# A nanobody against a gamma carbonic anhydrase family protein

The target is a gamma carbonic anhydrase family protein, and the binder is a 121-residue nanobody. All structures and outcomes here come from computation, so they are predictions that no measurement has confirmed.

Target sequence: MNAPLILPFGGKTPRIHDSAFVAPGCVIIGDVEIGPQASIWYNCILRADINHIRLGARSNIQDGSVIHVETDYGDGGHPAIIGDDVLIGHMALVHGCTLQDRAFVGMGAIVMDGCVIEGDAMLAAGAMLTPGKRMPSGQLWSGRPAKYMRDLSETDILGMQRGVKGYVHEAGLHAAALKAVAERP

Starting nanobody: QVQLVESGGGLVQAGDSLRLSCAASGLTSSIFYMGWFRQAPGREREFVASIKWSGGSTYGTDSVKGRFAISRDNAKNTMYLQMNSLKPEDTAVYYCAATTRVFRESEYDYWGQGTQVTVSS

Structure prediction before any mutation:
């Protein structure tokens, strides 16, 4: 089981809150900040070599996902700005975009440069949000390329919030299990 | 470019209230927290209160809990500090600040020029 690789780059060292969980197999490079109770699940790559990555509190990035960024050519480029209580499903590609608080990215989805997913909006599993698109709060988008599918119900939004809380809880269980293995004589 | 301008300071009596304002311009989606700090003569600058800019969650230092309240008006990009039951110990220059960091206790990137609050006995 490979310990996370946490690598300074370009004079910037990743800063990870003590309460965050970073699973084995992760690679985290450069100008990355990870907030309290956030979780980065197994084999994720966060590469902030040419712009920055910010991950807010209680947000999760699930197994095998990749976060990358677009260089700043003098106009700011496209950093990856991920707010609080965001869920990013397994094997997602999140590239140079803004995910507002409580945004939801389904497993296997692709979010491209300059996109904004507003709070309480959901990108369906396997969808591809093409550059520069904005998903309004309360909407579900799907497909490749992603398009509006329907409005989310109150039940949908509550389920999204429960998913985030579930991952905060599970991160604590995984952290304890990994610590127990590491401390065995 | 982010610019922060404080207003609302002044001279008041112990027990009075004041409301400080911080007008912000040039804010980006990267701002995670805004906050108030203060510096009394001969003392180090200290944290007073902060607010998560998108979510509205607030935090305050123990010495001002129950007396000071931080808030915001998103439409005006303005942060407020309502200061009630003021004490002479609250006398200081009050600074607003903003940060792109995800950590509530981290250093702040942008600072205002400060506004003087003087509380006489």
């Amino acid at each position: 089981m490979n310990a996370p690789l946490i690598l300074p780059f370009g004079g910037k060292t990743p800063r990870i809150h003590d309460s965050a969980f970073v699973a084995p197999g992760c690679v985290i490079i450069g100008d990355v900040e990870i907030g309290p109770q956030a979780s980065i699940w197994y084999n994720c790559i966060l590469r902030a070599d040419i712009n920055h990555i910010r991950l807010g509190a209680r947000s999760n990035i699930q197994d095998g996902s990749v976060i990358h960024v677009e260089t700043d050519y003098g106009d700011g480029g496209h950093p990856a700005i991920i707010g609080d209580d965001v869920l990013i499903g397994h094997m997602a590609l999140v590239h140079g975009c803004t995910l507002q608080d409580r945004a939801f990215v389904g497993m296997g989805a692709i979010v491209m440069d300059g996109c904004v997913i507003e709070g309480d909006a959901m990108l369906a599993a396997g969808a591809m949000l093409t550059p520069g698109k904005r998903m309004p709060s309360g909407q579900l988008w799907s497909g490749r390329p992603a398009k509006y599918m329907r409005d989310l119900s109150e039940t949908d939004i509550l389920g999204m919030q429960r998913g985030v809380k579930g991952y905060v809880h599970e991160a604590g269980l995984h952290a304890a299990a990994l610590k127990a293995v590491a401390e065995r004589p | 470019q982010v610019q922060l301008v404080e207003s609302g300071g002044g001279l008041v009596q112990a027990g009075d209230s004041l409301r400080l304002s911080c007008a912000a311009s040039g804010l980006t989606s990267s701002i995670f927290y805004m906050g108030w700090f203060r510096q009394a003569p001969g003392r180090e600058r200290e944290f007073v209160a902060s607010i998560k800019w998108s979510g509205g969650s607030t935090y305050g230092t123990d010495s001002v809990k129950g007396r000071f309240a931080i808030s915001r008006d998103n439409a005006k990009n303005t942060m407020y500090l309502q200061m009630n039951s003021l004490k002479p110990e609250d006398t200081a220059v009050y600074y607003c600040a903003a940060t792109t960091r995800v950590f509530r206790e981290s250093e702040y990137d942008y600072w205002g020029q400060g506004t003087q609050v003087t509380v006489s006995s």

Numbering is sequential along each chain, with no antibody scheme applied. The starting design sits across strands and adjoining loops of the target. In CDR1, Phe32 rests against target Arg54, Gly56 and Ile81, while Lys52 in CDR2 forms a salt bridge with target Asp101. CDR3 lays Arg101, Val102 and Phe103 around target Glu33, and its Glu107 pairs with target Arg15.

Each design makes one edit to the baseline, the best design so far.

## CDR3 around target Glu33

R101K replaces the binder arginine that forms a salt bridge with target Glu33 while lying near the like charges of target Arg15 and Arg54. The edit is predicted to weaken binding, and the model finds no reliable placement for the nanobody. Lysine keeps the charge, so arginine's longer reach or flat guanidinium group may be what matters.

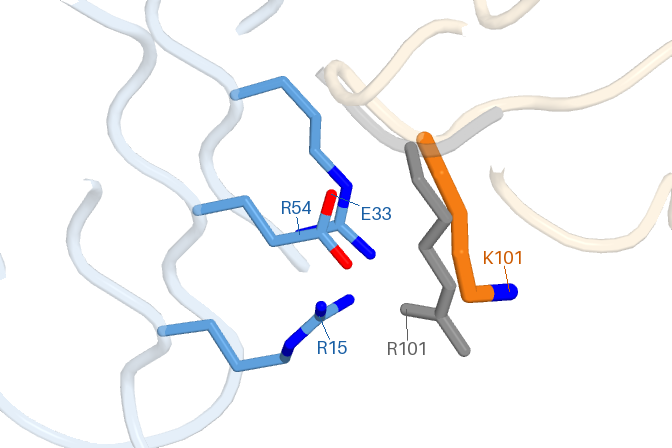
R101K near target Arg15, Glu33 and Arg54, with the old side chain in gray, the new one in orange and target residues in blue. Here and below, any dashes link polar atoms that lie close in one sampled model; the text follows the consensus of the predictions, so the two can differ.

F103M swaps out the CDR3 ring that lies against target Arg15, His17 and Glu33. Predicted binding is reduced. Methionine touches only His17, and although binder Phe32 gains target Gly83, binder Val102 loses target Ile34 and Gly35. A flexible chain probably covers this patch less well than a broad ring.

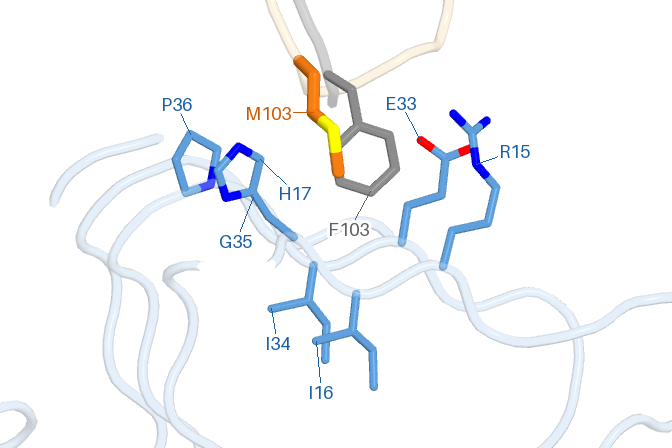
F103M with target Arg15, His17, Glu33 and their neighbors.

V102W changes a binder valine that nestles among target Glu33, Ile34, Gly35 and Arg54 and hydrogen-bonds to Glu33 through the backbone. This is predicted to impair binding severely. No dependable pose emerges, plausibly because the indole is too bulky for the space.

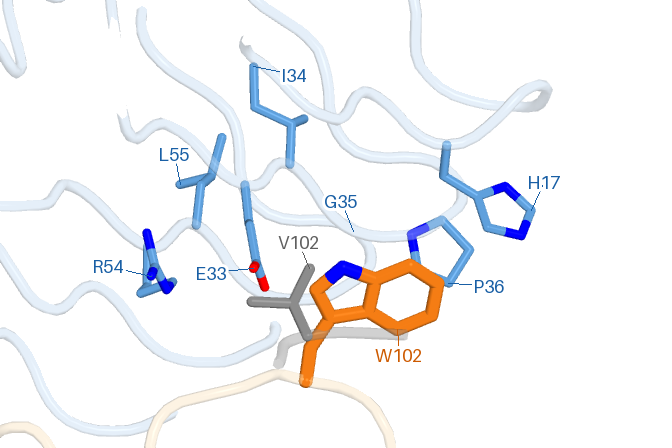
V102W beside target Glu33, Ile34, Gly35 and Arg54.

V102M puts a longer, unbranched chain into that same spot between target Glu33 and Arg54. Predicted binding is reduced. Methionine keeps the backbone bond and reaches target Leu55 and Gly56, but leaves Gly35. The nanobody shifts, bringing its Leu27 to target Gly76 and its Ser30 to target His52, while the salt bridges to target Asp101 and Arg15 break. The extra length seems to be accommodated at the expense of contacts elsewhere.

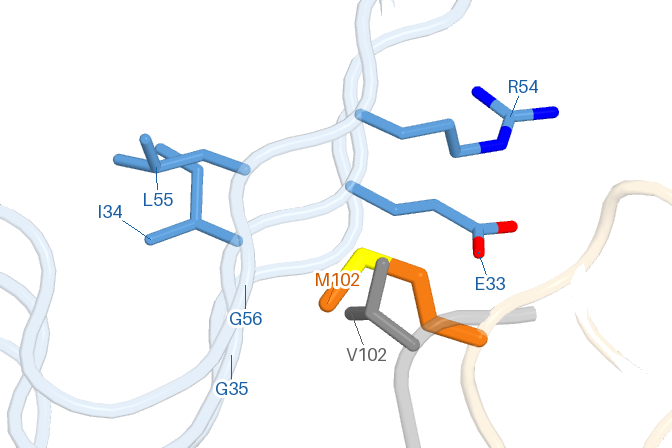
V102M among target Glu33 to Gly35 and Arg54 to Gly56.

R104W edits a CDR3 arginine that has no consistent contact with the target. It is predicted to strengthen binding, and this design becomes the baseline. Tryptophan lies against target Pro36, a favorable pairing of an aromatic face with a proline ring. Binder Tyr59 also gains hydrogen bonds to target Arg58 and Asp84, and binder Val102 reaches target Leu55, so part of the benefit may come from better seating of the whole nanobody.

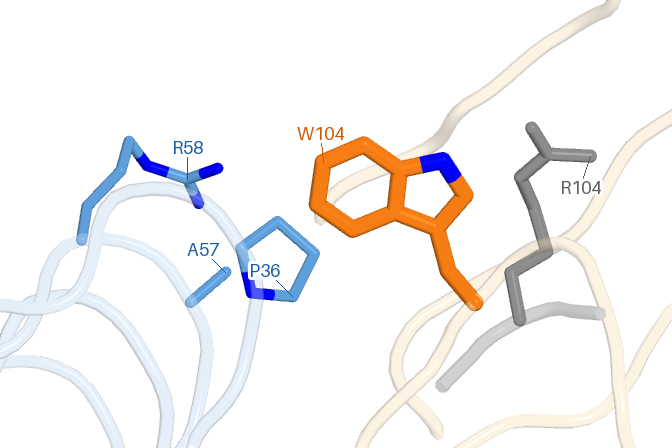
R104W near target Pro36, Ala57 and Arg58.

## Aromatic side chains across the CDRs

F32L replaces the CDR1 phenylalanine, which in the baseline touches target Arg54 and Gly56. Predicted binding is greatly reduced. Leucine retains only Arg54 and the pose moves: binder Tyr33 loses its hydrogen bond to target Asp84, and binder Lys52 no longer lies against target Asp84 and Asp101. A flat ring over the glycine may help hold these neighboring contacts in register.

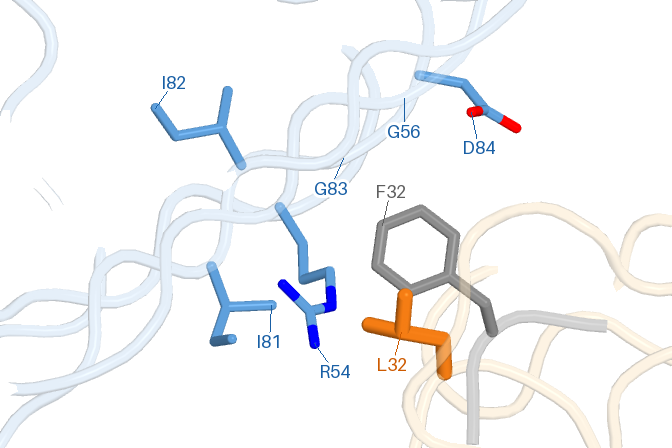
F32L with target Arg54, Gly56 and Ile81 to Asp84.

Y59F removes the hydroxyl from the CDR2 tyrosine that hydrogen-bonds to target Arg58 and Asp84. The edit is predicted to weaken binding sharply, and the nanobody's position becomes uncertain. The hydroxyl, which can both donate and accept hydrogen bonds, appears well suited to these oppositely charged partners.

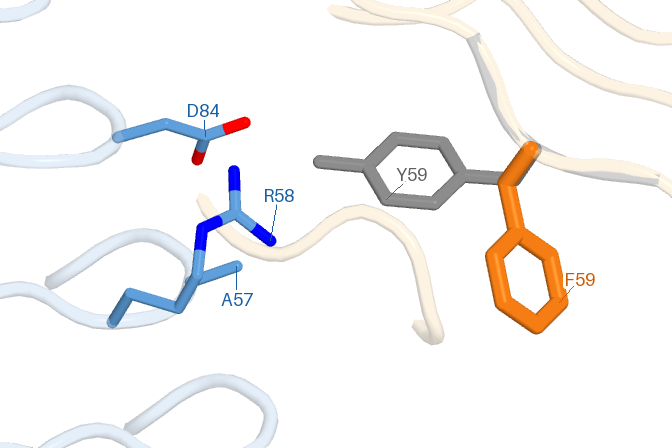
Y59F, overlaid on the baseline pose, near target Ala57, Arg58 and Asp84.

F103D puts a short acid in place of the binder ring that covers target Arg15, His17 and Glu33. It is predicted to impair binding. Aspartate touches target His17 and Pro36 but forms no salt bridge with Arg15. It probably gives up the ring's packing while bringing a like charge toward Glu33.

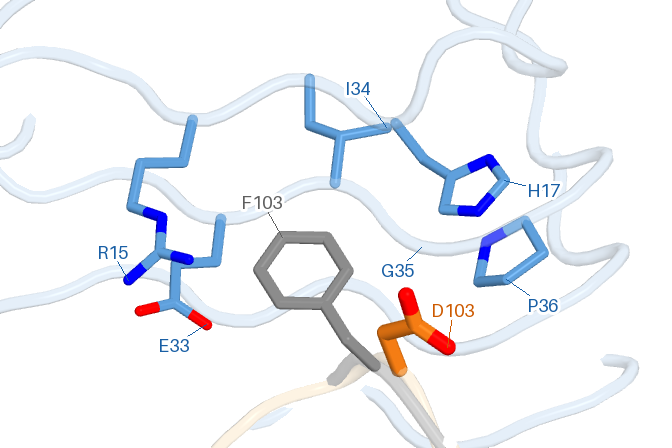
F103D with target Arg15, His17, Glu33 and Pro36.

Y59L substitutes an aliphatic side chain for the binder tyrosine that links target Arg58 and Asp84. Predicted binding is much reduced, and the model cannot place the nanobody with confidence. Like phenylalanine, leucine offers these charged residues no polar group, which likely accounts for the loss.

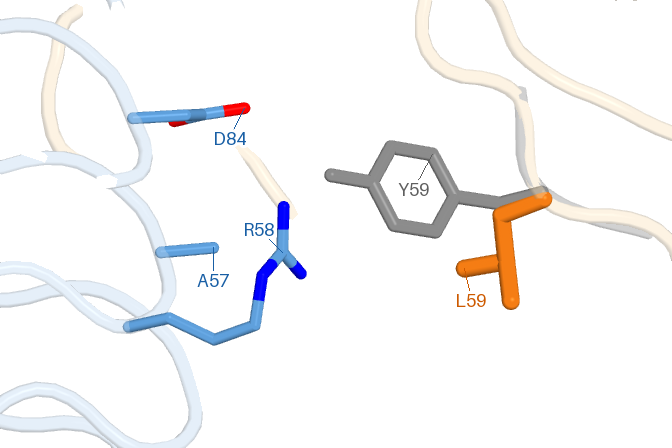
Y59L, overlaid on the baseline pose, beside target Ala57, Arg58 and Asp84.

Y59K trades the same tyrosine, with its bonds to target Arg58 and Asp84, for a positive charge. This is predicted to weaken binding greatly. Lysine finds no lasting partner, and the pose shifts. Binder Lys52 now pairs with target Asp84, binder Ser54 bonds to the backbone of target Asp101, and binder Phe32 meets target Ile81, but binder Tyr33 loses its bond to Asp84. A flexible amine, possibly repelled by Arg58, seems a poor stand-in for a hydroxyl held on a rigid ring.

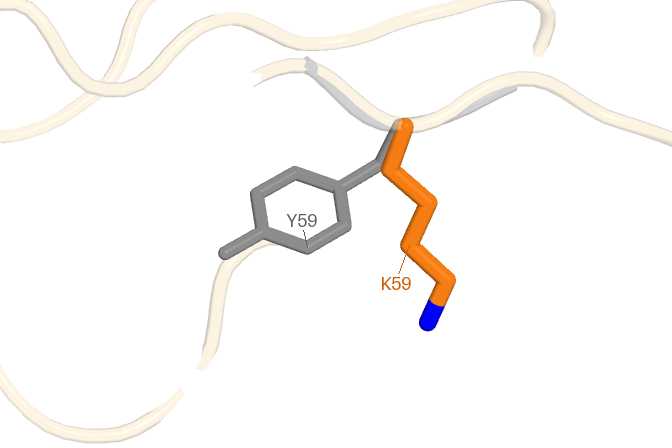
Y59K, with the earlier binder overlaid on the new pose and no target residue near enough to draw.

## CDR3 packing and the CDR2 contact with target Asp101

V102I adds one carbon to the binder valine that fits against target Glu33, Ile34, Gly35, Arg54 and Leu55. Predicted binding is strongly reduced. Isoleucine keeps the backbone bond but loses Gly35 and Leu55. The nanobody shifts, gaining contacts that include a backbone bond between its Thr100 and target Arg54, while its Phe32 leaves target Gly56 and its Tyr33 stops bonding to target Asp84. Together with tryptophan and methionine, this suggests a site with little room beyond valine.

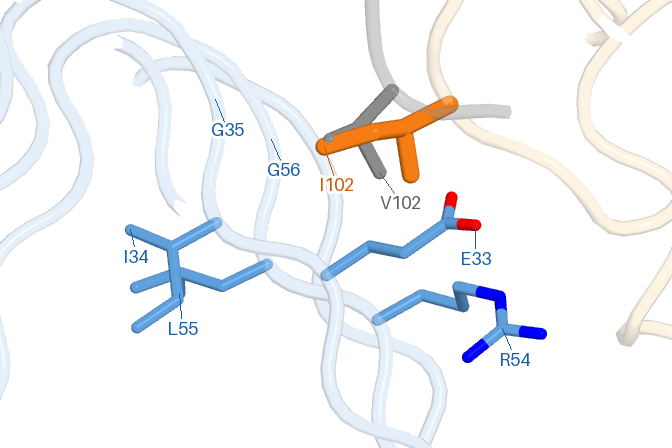
V102I among target Glu33 to Gly35 and Arg54 to Gly56.

K52D reverses the charge of the CDR2 lysine that rests against target Asp84 and forms a salt bridge with target Asp101. It is predicted to impair binding severely, leaving no trustworthy pose. An acid facing these aspartates would be expected to turn attraction into repulsion.

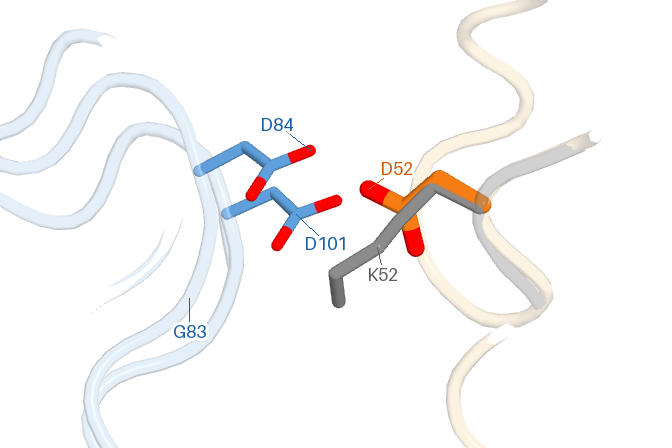
K52D, overlaid on the baseline pose, near target Gly83, Asp84 and Asp101.

F103I offers a branched hydrophobic chain where the binder's ring meets target Arg15, His17 and Glu33. Predicted binding is greatly reduced, and the model settles on no convincing arrangement. As with methionine, hydrophobicity alone seems insufficient without the flat aromatic face.

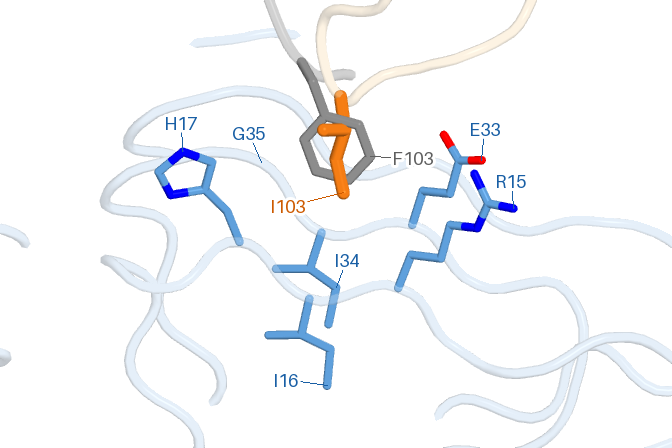
F103I beside target Arg15, His17 and Glu33.

K52R exchanges one basic side chain for another where the binder touches target Asp84 and pairs with target Asp101. Predicted binding is improved, and the edit joins R104W in the baseline. Arginine has the same partners as lysine, so the contacts alone do not explain the gain. Its broader charged group may engage the carboxylate with better geometry.

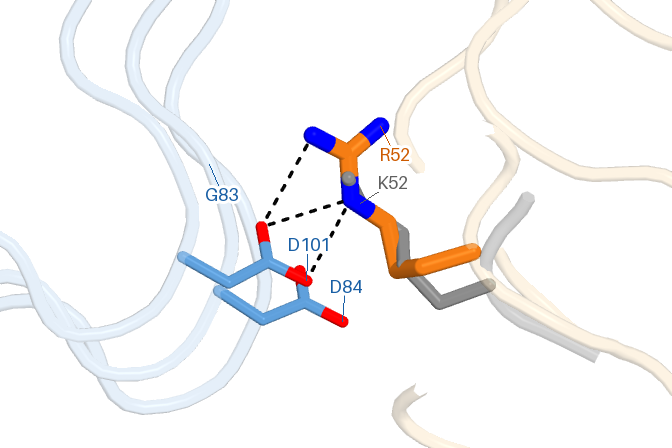
K52R with target Gly83, Asp84 and Asp101.

F103E places a longer acid at the binder phenylalanine, which now lies against target Arg15 and His17. The edit is predicted to weaken binding markedly. Glutamate touches and hydrogen-bonds to His17 but leaves Arg15, while binder Phe32 and Tyr33 lose their packing against target Gly83 and Asp84, respectively. The new bond apparently cannot make up for the missing ring.

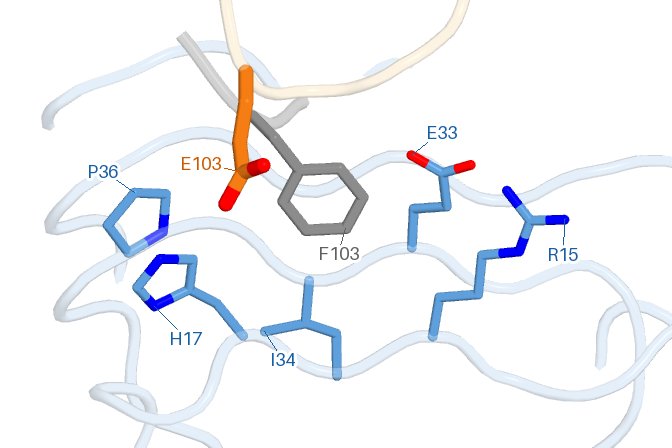
F103E near target Arg15, His17, Glu33 and Pro36.

## Around target Asp84

Y33R replaces the CDR1 tyrosine that leans against target Asp84 and hydrogen-bonds to it. Predicted binding is much reduced, and no well-defined pose remains. Although arginine complements the aspartate's charge, it may lack the tyrosine's fit or add too much positive charge near binder Arg52.

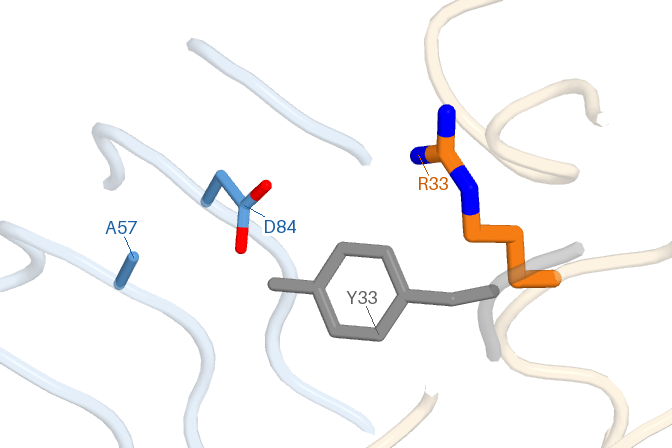
Y33R beside target Ala57 and Asp84.

Y59F is now made with Arg52 present, in a baseline whose Tyr59 rests against target Arg58 and hydrogen-bonds to it and to target Asp84. It is again predicted to impair binding severely. This time the ring stays against Arg58, but the hydrogen bonds are gone, and binder Tyr33 and Arg52 no longer pack against Asp84. This is the clearest sign that the hydroxyl helps organize this part of the interface.

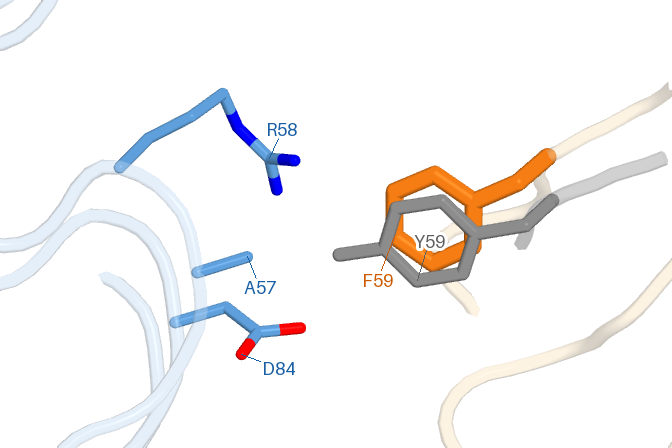
Y59F with target Ala57, Arg58 and Asp84.

## The whole complex

The best design carries R104W and K52R. Its predicted binding is greatly improved over the start, and its interface is modelled with confidence.

Final nanobody: QVQLVESGGGLVQAGDSLRLSCAASGLTSSIFYMGWFRQAPGREREFVASIRWSGGSTYGTDSVKGRFAISRDNAKNTMYLQMNSLKPEDTAVYYCAATTRVFWESEYDYWGQGTQVTVSS

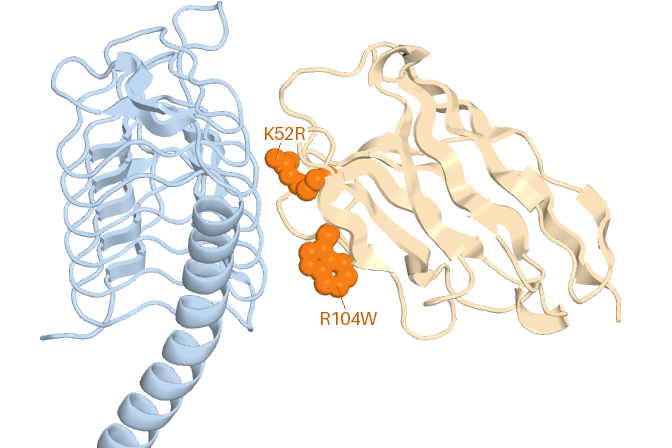
The final complex, with the target in pale blue, the nanobody in pale orange and the side chains changed by K52R and R104W as orange spheres.

## What this target wants

Along the target's strands, the predictions favor a closely fitted CDR3. Binder position 101 prefers arginine to lysine for pairing with target Glu33. Position 102 favors compact valine, with its backbone bonded to Glu33, and position 103 favors an aromatic ring against target Arg15 and His17. Binder Glu107 also pairs with Arg15, though no edit tests its contribution.

At the target's loops, the predictions favor tryptophan at binder position 104 against target Pro36, and phenylalanine at 32 over target Gly56 and Gly83. Target Asp84 draws tyrosines at binder positions 33 and 59, the latter also bonding to target Arg58. Binder position 52 calls for a positive charge facing target Asp101, preferably arginine.

The predictions argue against enlarging binder Val102, putting an acid at 52 or 103, replacing the rings at 32 and 103 with aliphatic chains, removing the Tyr59 hydroxyl, or exchanging either interface tyrosine for a basic residue. Even conservative edits can disturb contacts in another CDR, so each side chain is best judged by how it seats the whole nanobody.